Biochemist: The target is a TetR family transcriptional regulator from Actinomycetes.

Target sequence: MLDASLDAIAARPPRLSYDVLADLAAVNKTTLYRNWPDPADLVIEALDTDAGPPPLEPGSDLRSRLRDLAADARRWFETERNRLVVTTTLAMAQHDSRVAAAFDRYWSRRFARLGTDDPAARRAADTLAAQTMFHALVRRRAITDADIETWVEVAMSTLD

Starting minibinder: MTKKQILYLIFLALMRESLDELLGEAEARRAAGDDAEDTSELIRRIRALQQDIRELQRALRGGDVSDEEAERVYRRFQARYEEIARALEELRSQ

Modelled complex:
């Protein structure tokens, strides 16, 4: 009985509710359905549209660029609604390869802000992202500037 | 409205919810008497950004803002949000 219940839960694809989005944006739900008949298409376009913060100054060092990445990510974890949007869209990516590909493009654009193709810098950014997401989504704690500084130091230590 | 304008309405609404939480904290700190001058200044900055966001959302719904302008203004709002969040964190550490 429990195993069958868990199997039923796992078989349900997660979906982002247009009722929630319509209320959030103060637009008619019909407007959302007309533009994106499939919620996955809305998520894909939202991920592709989010340009992130303005470019950093030329010559910014890796530490500053990592700090920028963490601060940009923090805005997605500030509220319960933002965290629900993030966790729902991550779950959608588990069931829809098009959403997964959109996340790959999103991360590629964010990693490009590192200003380098160095694999070590990419691993440092992955370390930072992992700490940011675990803290915000698993522990459900607010991200402070002190947290970001600590995690940037950890990420930088992986370059040694 | 274009698809991008609808998306920016969503992004802006999420930022407003985040600012509502920061405002609630700043107001609680002011009520407790903590750092009254700095806290009052922070509250003014939060409310100003909230108002500017509402104005951009209204302009987006009215069709008065291009996709490129929406993106540019949204990036400026992101920067202001981060300054506010940093200022609140400094108050927390005092």
């Amino acid at each position: 009985m429990l195993d069958a219940s868990l199997d039923a839960i796992a078989a349900r694809p997660p979906r982002l509710s247009y009722d929630v989005l319509a209320d959030l944006a103060a637009v008619n739900k019909t407007t959302l359905y007309r533009n994106w008949p499939d919620p996955a298409d809305l998520v894909i376009e939202a991920l592709d549209t989010d340009a992130g913060p303005p470019p950093l100054e030329p010559g910014s060092d890796l530490r500053s660029r990592l700090r920028d990445l963490a601060a940009d990510a923090r805005r997605w974890f500030e509220t319960e609604r933002n965290r629900l949007v993030v966790t729902t869209t991550l779950a959608m990516a588990q069931h829809d390869s098009r959403v997964a590909a959109a996340f790959d493009r999103y991360w590629s654009r964010r990693f490009a802000r590192l200003g380098t193709d160095d694999p070590a810098a990419r691993r440092a950014a992955d370390t930072l992202a992992a700490q940011t997401m675990f803290h915000a989504l698993v522990r459900r704690r607010a991200i402070t500037d002190a947290d970001i500084e600590t995690w940037v130091e950890v990420a930088m230590s992986t370059l040694d | 409205m274009t698809k991008k304008q609808i998306l920016y309405l969503i992004f802006l609404a999420l930022m407003r919810e985040s600012l509502d939480e920061l405002l609630g904290e700043a107001e609680a700190r002011r009520a407790a008497g903590d750092d009254a001058e700095d806290t009052s200044e922070l509250i003014r900055r939060i409310r100003a950004l909230q108002q500017d966001i509402r104005e951009l959302q209204r302009a987006l719904r009215g069709g008065d803002v291009s996709d490129e302008e929406a993106e540019r203004v949204y990036r400026r709002f992101q920067a202001r949000y981060e300054e506010i969040a940093r200022a609140l964190e400094e108050l927390r550490s005092q």

Structural biologist: All structures and binding effects here are computed, not measured, and may be mistaken.

Biochemist: What does E17K+E82N do to the starting design, our template?

Structural biologist: Predicted binding is essentially unchanged, so the template stays. In binder helix 1, Glu17 forms a salt bridge with target Arg81, whereas lysine lies against target Leu24 with its charge near that arginine. In helix 3, Asn82 gives up the salt bridge to target Arg74. Binder Arg92 gains one with target Glu78, which may compensate.

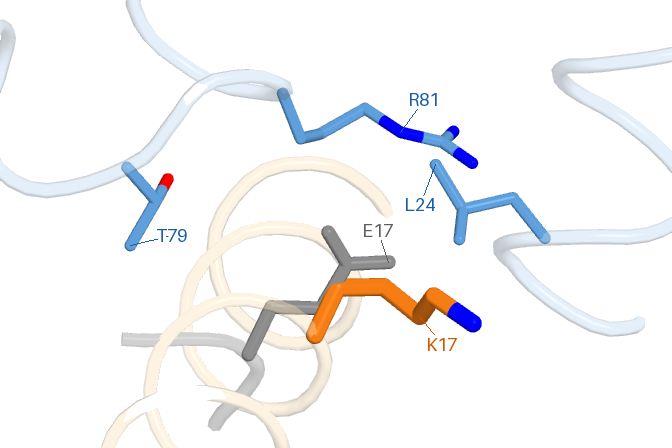
E17K beside target Leu24, Thr79 and Arg81, with the old side chain gray, the new one orange and target residues blue. Throughout, dashed lines are the polar contacts of just the one model drawn; the text goes by what most predictions agree on, which may be fewer bonds.

Biochemist: And Y81F, in helix 3?

Structural biologist: It is predicted to be tolerated, but is not kept. Binder Tyr81 hydrogen-bonds to target Glu78. Phenylalanine lacks the hydroxyl and finds no lasting contact, so that bond appears dispensable.

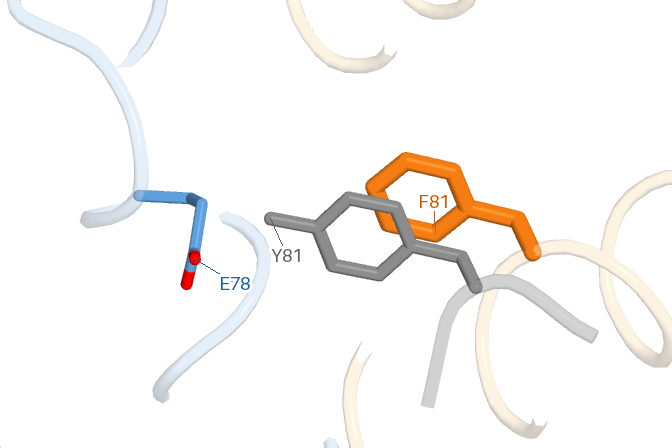
Y81F with target Glu78.

Biochemist: What about R75I, on the same helix?

Structural biologist: There is no predicted gain or loss, and the arginine stays. Binder Arg75 hydrogen-bonds to the backbone of Ala51 in a target loop. Isoleucine instead rests against that alanine and Pro54, perhaps an even trade of polar for nonpolar contact.

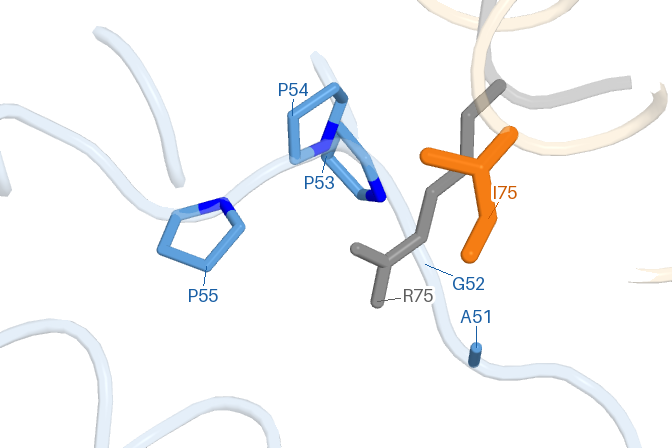
R75I by the target loop from Ala51 to Pro55.

Biochemist: How does S18K fare?

Structural biologist: It comes out level in the prediction and is set aside. Serine at this helix 1 position only grazes target Arg75, Glu78, Thr79 and Asn82. Lysine makes similarly faint contact, and its charge finds no partner.

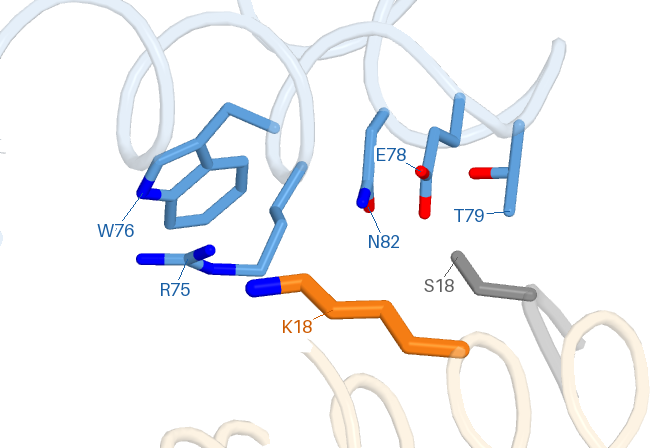
S18K near target Arg75, Glu78, Thr79 and Asn82.

Biochemist: What happens with Y81L?

Structural biologist: Predicted binding is about the same, and tyrosine remains. Leucine also loses the hydrogen bond to target Glu78 and forms nothing lasting in its place. Neither hydroxyl nor ring seems necessary at binder position 81.

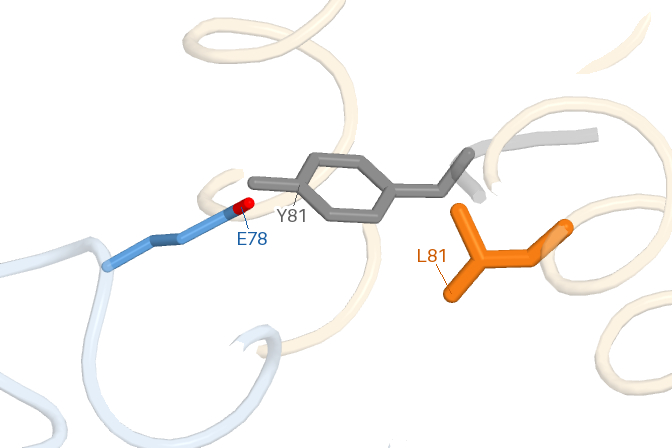
Y81L opposite target Glu78.

Biochemist: And E89S, late in helix 3?

Structural biologist: That gives a predicted gain and becomes the template. Binder Glu89 lies against target Thr144 and Asp145, while serine hydrogen-bonds to Asp145. A small neutral donor plausibly suits this acidic spot better than another negative charge.

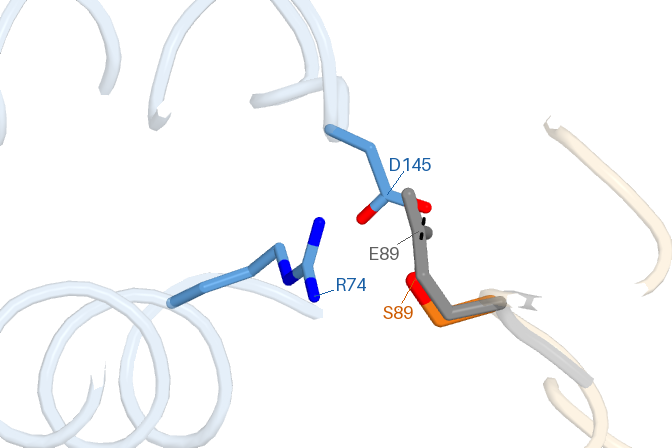
E89S with target Arg74 and Asp145, the old binder overlaid on the new pose.

Biochemist: What is the effect of I10V?

Structural biologist: It comes out behind in the prediction, so isoleucine stays. From binder helix 1, Ile10 reaches target Leu21. Valine, one carbon shorter, only brushes target Leu21 and Ala25, which suggests that this hydrophobic patch rewards the extra reach.

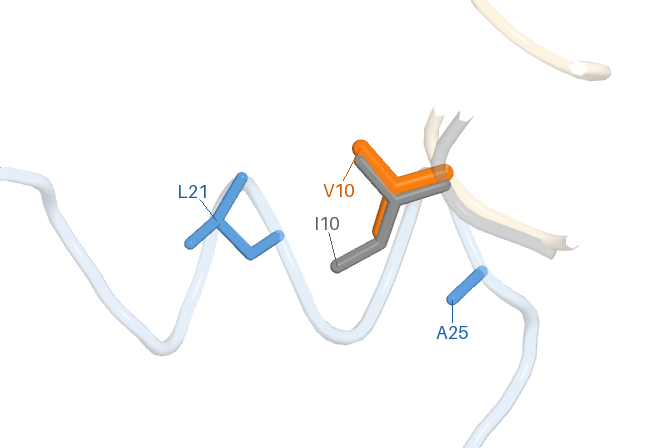
I10V facing target Leu21 and Ala25.

Biochemist: How about F11M+S89E?

Structural biologist: The predicted loss is large, and the pair is dropped. In helix 1, binder Phe11 covers target Ala46, Thr49 and Asp50; methionine retains only Thr49. Binder Leu7 also loses target Leu42. The restored Glu89 forms a salt bridge with target Arg74, but trades serine's hydrogen bond for a negative charge near target Asp145. Undoing E89S probably explains some of the loss, while methionine's share is unclear.

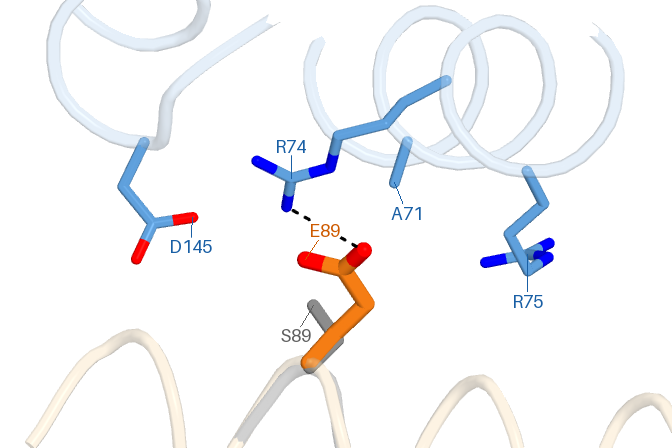
S89E near target Arg74 and Asp145, the old binder overlaid on the new pose.

Biochemist: Where does F11K+E82Y land?

Structural biologist: Predicted binding is reduced, so neither is kept. Binder Lys11 hydrogen-bonds to target Thr49 and the Ala46 backbone, but loses the ring's contact with Asp50. Binder Glu82 sits near the like charge of target Asp72 in this template. Tyrosine instead lies along target Gly52 to Pro54 and hydrogen-bonds to target Asp72 and Arg75. Losing the Phe11 ring may outweigh these new contacts, though this round cannot separate the replacements.

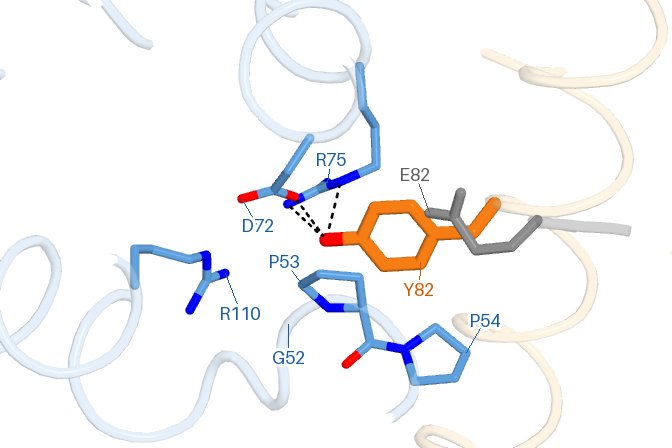
E82Y among target Gly52, Pro53, Pro54, Asp72 and Arg75.

Biochemist: What does E27Q+Q78L bring?

Structural biologist: The pair comes out ahead in the prediction and is carried forward as the template. Position 27, in binder helix 1, has no persistent target contact with either residue. In helix 3, Gln78 only skims target Gly52, Pro53 and Arg75, whereas leucine nestles against them. Proline's ring and arginine's aliphatic stem suit a nonpolar neighbor, making leucine the likelier contributor, although it is not isolated.

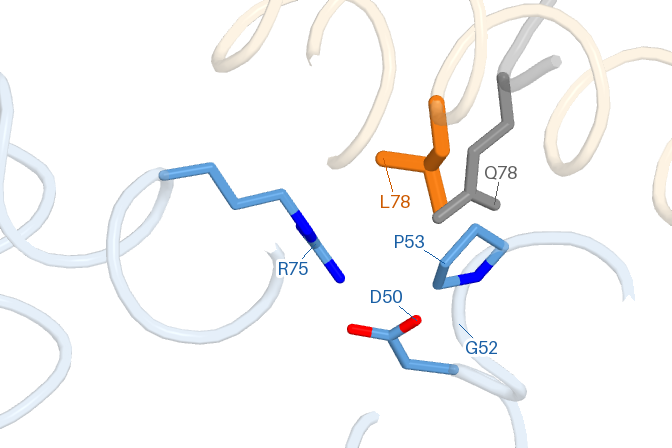
Q78L with target Asp50, Gly52, Pro53 and Arg75.

Biochemist: And R92K+S93N, at the binder's C-terminal end?

Structural biologist: Both together are predicted to be tolerated, and the template stands. Neither arginine nor lysine at 92 holds on to the target. Binder Ser93 makes no lasting contact either, and asparagine merely grazes target Ala146.

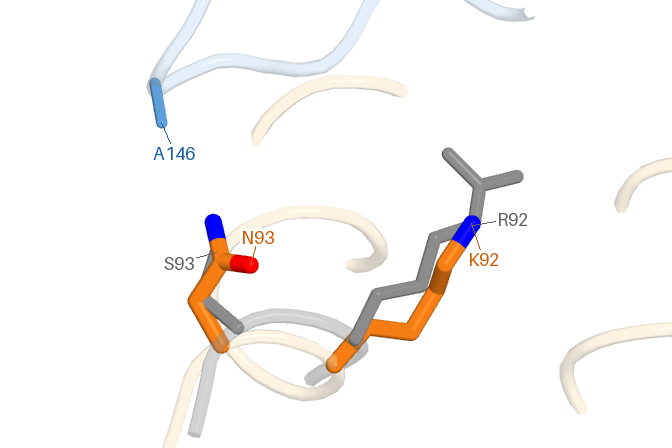
R92K+S93N near target Ala146.

Biochemist: What does L88H change?

Structural biologist: Predicted binding is effectively unchanged, so leucine stays. Neither side chain engages the target from this helix 3 position. A hydrogen bond appears between binder Tyr74 and target Arg75, without evident benefit.

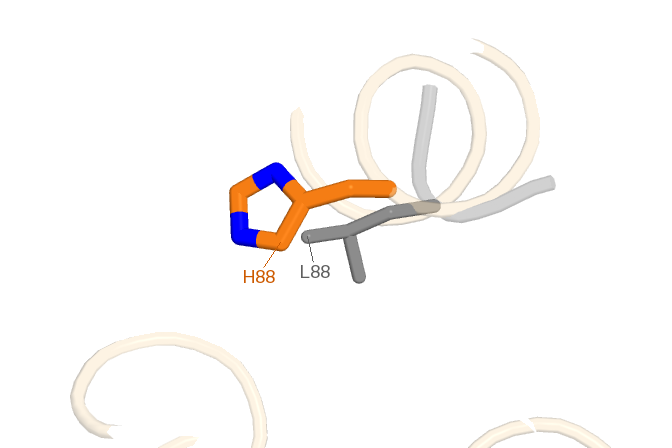
L88H, with no target residue close enough to be drawn.

Biochemist: How does F11K+A85M do?

Structural biologist: It is predicted to be strongly damaging and is discarded. Binder Lys11 bonds to the backbone of target Ala46, but phenylalanine's broad contact is gone, and binder Tyr8 loses target Thr49. In helix 3, Met85 leans on target Arg74 and Glu78, which alanine scarcely reaches. I suspect the missing ring, though this pair alone cannot establish that.

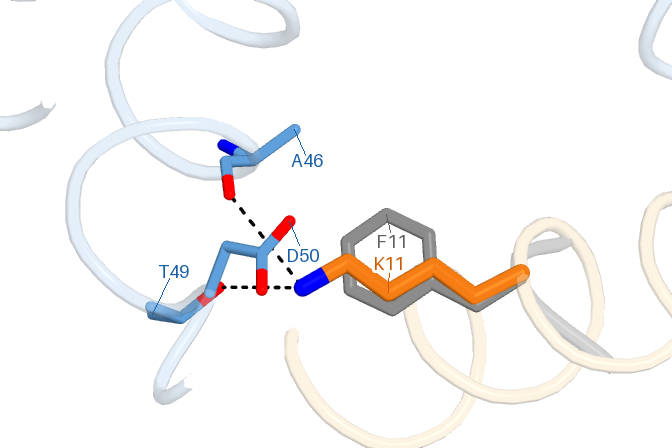
F11K against target Ala46, Thr49 and Asp50.

Biochemist: What about R86H, in helix 3?

Structural biologist: It comes out even in the prediction and is not adopted. Binder Arg86 is only loosely near target Arg74 and Asp145. Histidine hydrogen-bonds to Asp145, but an exposed bond competes with water and may add little.

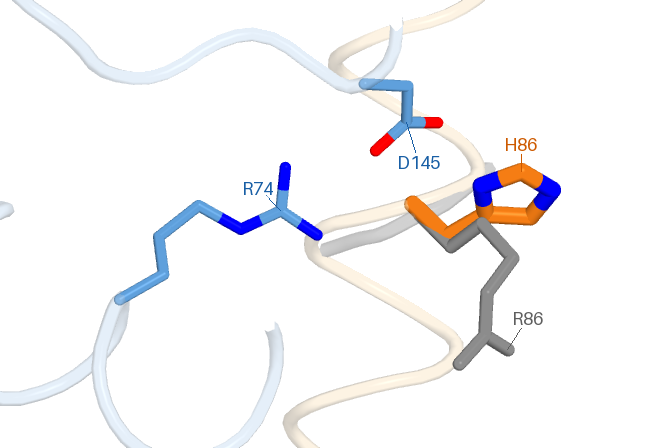
R86H with target Arg74 and Asp145.

Biochemist: And L14S, in helix 1?

Structural biologist: That brings a predicted loss, so leucine is retained. Binder Leu14 fits among target Leu24, Trp76 and Arg81. Serine exchanges this for a hydrogen bond to target Asn82, and binder Glu21 loses target Thr79. A small polar group probably leaves this largely hydrophobic site underfilled.

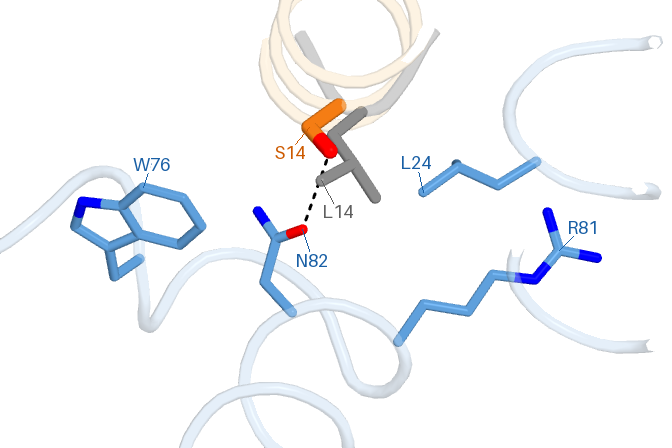
L14S among target Leu24, Trp76, Arg81 and Asn82.

Biochemist: What is the outcome of L78Q+E82Y?

Structural biologist: Predicted binding is greatly reduced, and the template holds. Binder Gln78 has only faint contact with target Asp50 and Gly52, giving up leucine's fit against target Gly52, Pro53 and Arg75. Binder Tyr82 touches target Pro53, Pro54 and Arg75 and hydrogen-bonds to Asp72, but forfeits glutamate's salt bridge to target Arg74. Either replacement could contribute.

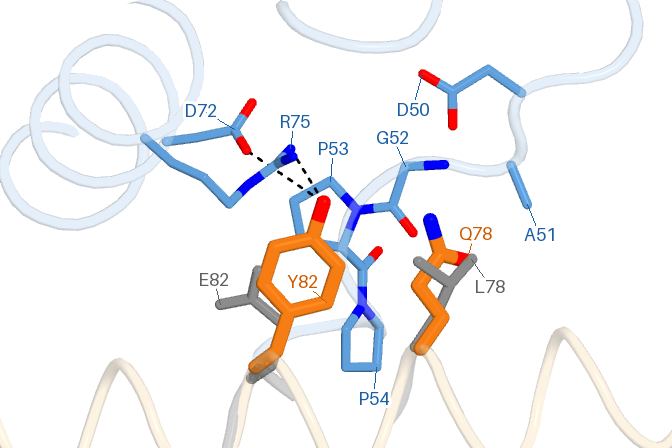
L78Q+E82Y by target Gly52, Pro53, Pro54, Asp72 and Arg75, the old binder overlaid on the new pose.

Biochemist: And I10V+L78Q?

Structural biologist: The pair falls far behind in the prediction and is not kept. Here isoleucine and valine both just skim target Leu21 and Ala25, so the contacts do not explain valine's part. Binder Gln78 still meets target Gly52 and Pro53, but loses target Arg75. I10V alone gives a smaller predicted loss on an earlier template, suggesting that removing Leu78 adds to the cost.

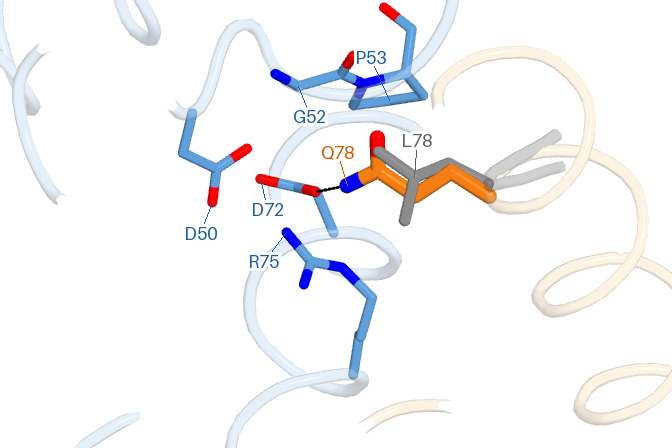
L78Q beside target Gly52, Pro53 and Arg75.

Biochemist: What does A85M do by itself?

Structural biologist: It is predicted to be tolerated, with no advantage, so alanine stays. Methionine again reaches target Arg74 and Glu78, and binder Ser18 loses its hydrogen bond to target Asn82. Since this happens without evident cost, F11K is the likely cause of the large predicted loss with F11K+A85M.

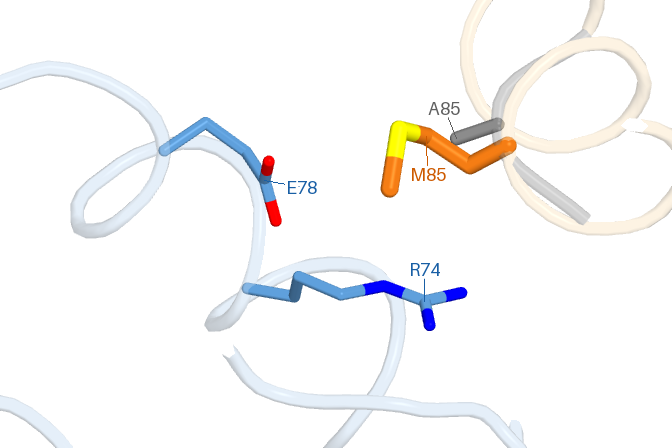
A85M with target Arg74 and Glu78.

Biochemist: Which design is best overall?

Structural biologist: The one carrying E27Q+Q78L+E89S. It comes out far ahead of the start in the prediction, and its interface is modelled with confidence.

Final sequence: MTKKQILYLIFLALMRESLDELLGEAQARRAAGDDAEDTSELIRRIRALQQDIRELQRALRGGDVSDEEAERVYRRFLARYEEIARALSELRSQ

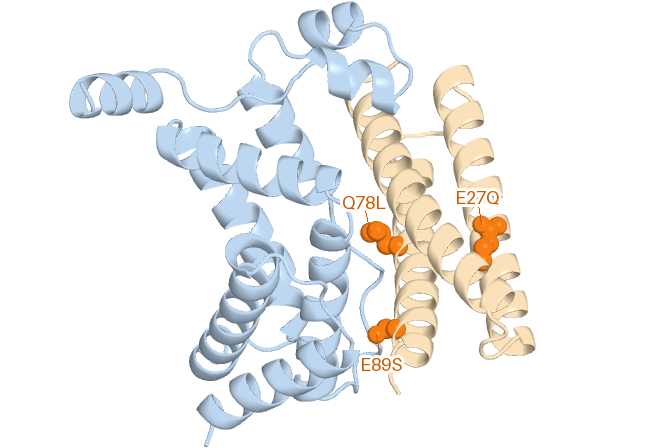
The final complex, with the target pale blue, the binder pale orange and side chains that differ from the start as orange spheres.

Biochemist: So what does this target want from a binder?

Structural biologist: The predictions favor well-fitted hydrophobic side chains along binder helix 1: isoleucine at 10 near target Leu21, phenylalanine at 11 over target Ala46, Thr49 and Asp50, and leucine at 14 against target Leu24, Trp76 and Arg81. Binder Lys3, Ile6 and Leu7 extend the interface around target Trp36 and Glu45, though their importance is untested.

On helix 3, they favor a small neutral hydrogen-bond donor at 89 beside target Asp145, and probably leucine at 78 against target Gly52, Pro53 and Arg75. Binder positions 18, 75, 81, 85, 86 and 88 accept the alternatives tried.

They argue against shortening binder Ile10, making positions 11, 14 or probably 78 polar, and placing an acid at 89. Tyrosine at 82 appears only in losing pairs, so its own effect is unresolved. At positions 11 and 14, new hydrogen bonds do not seem to repay the nonpolar contact they displace.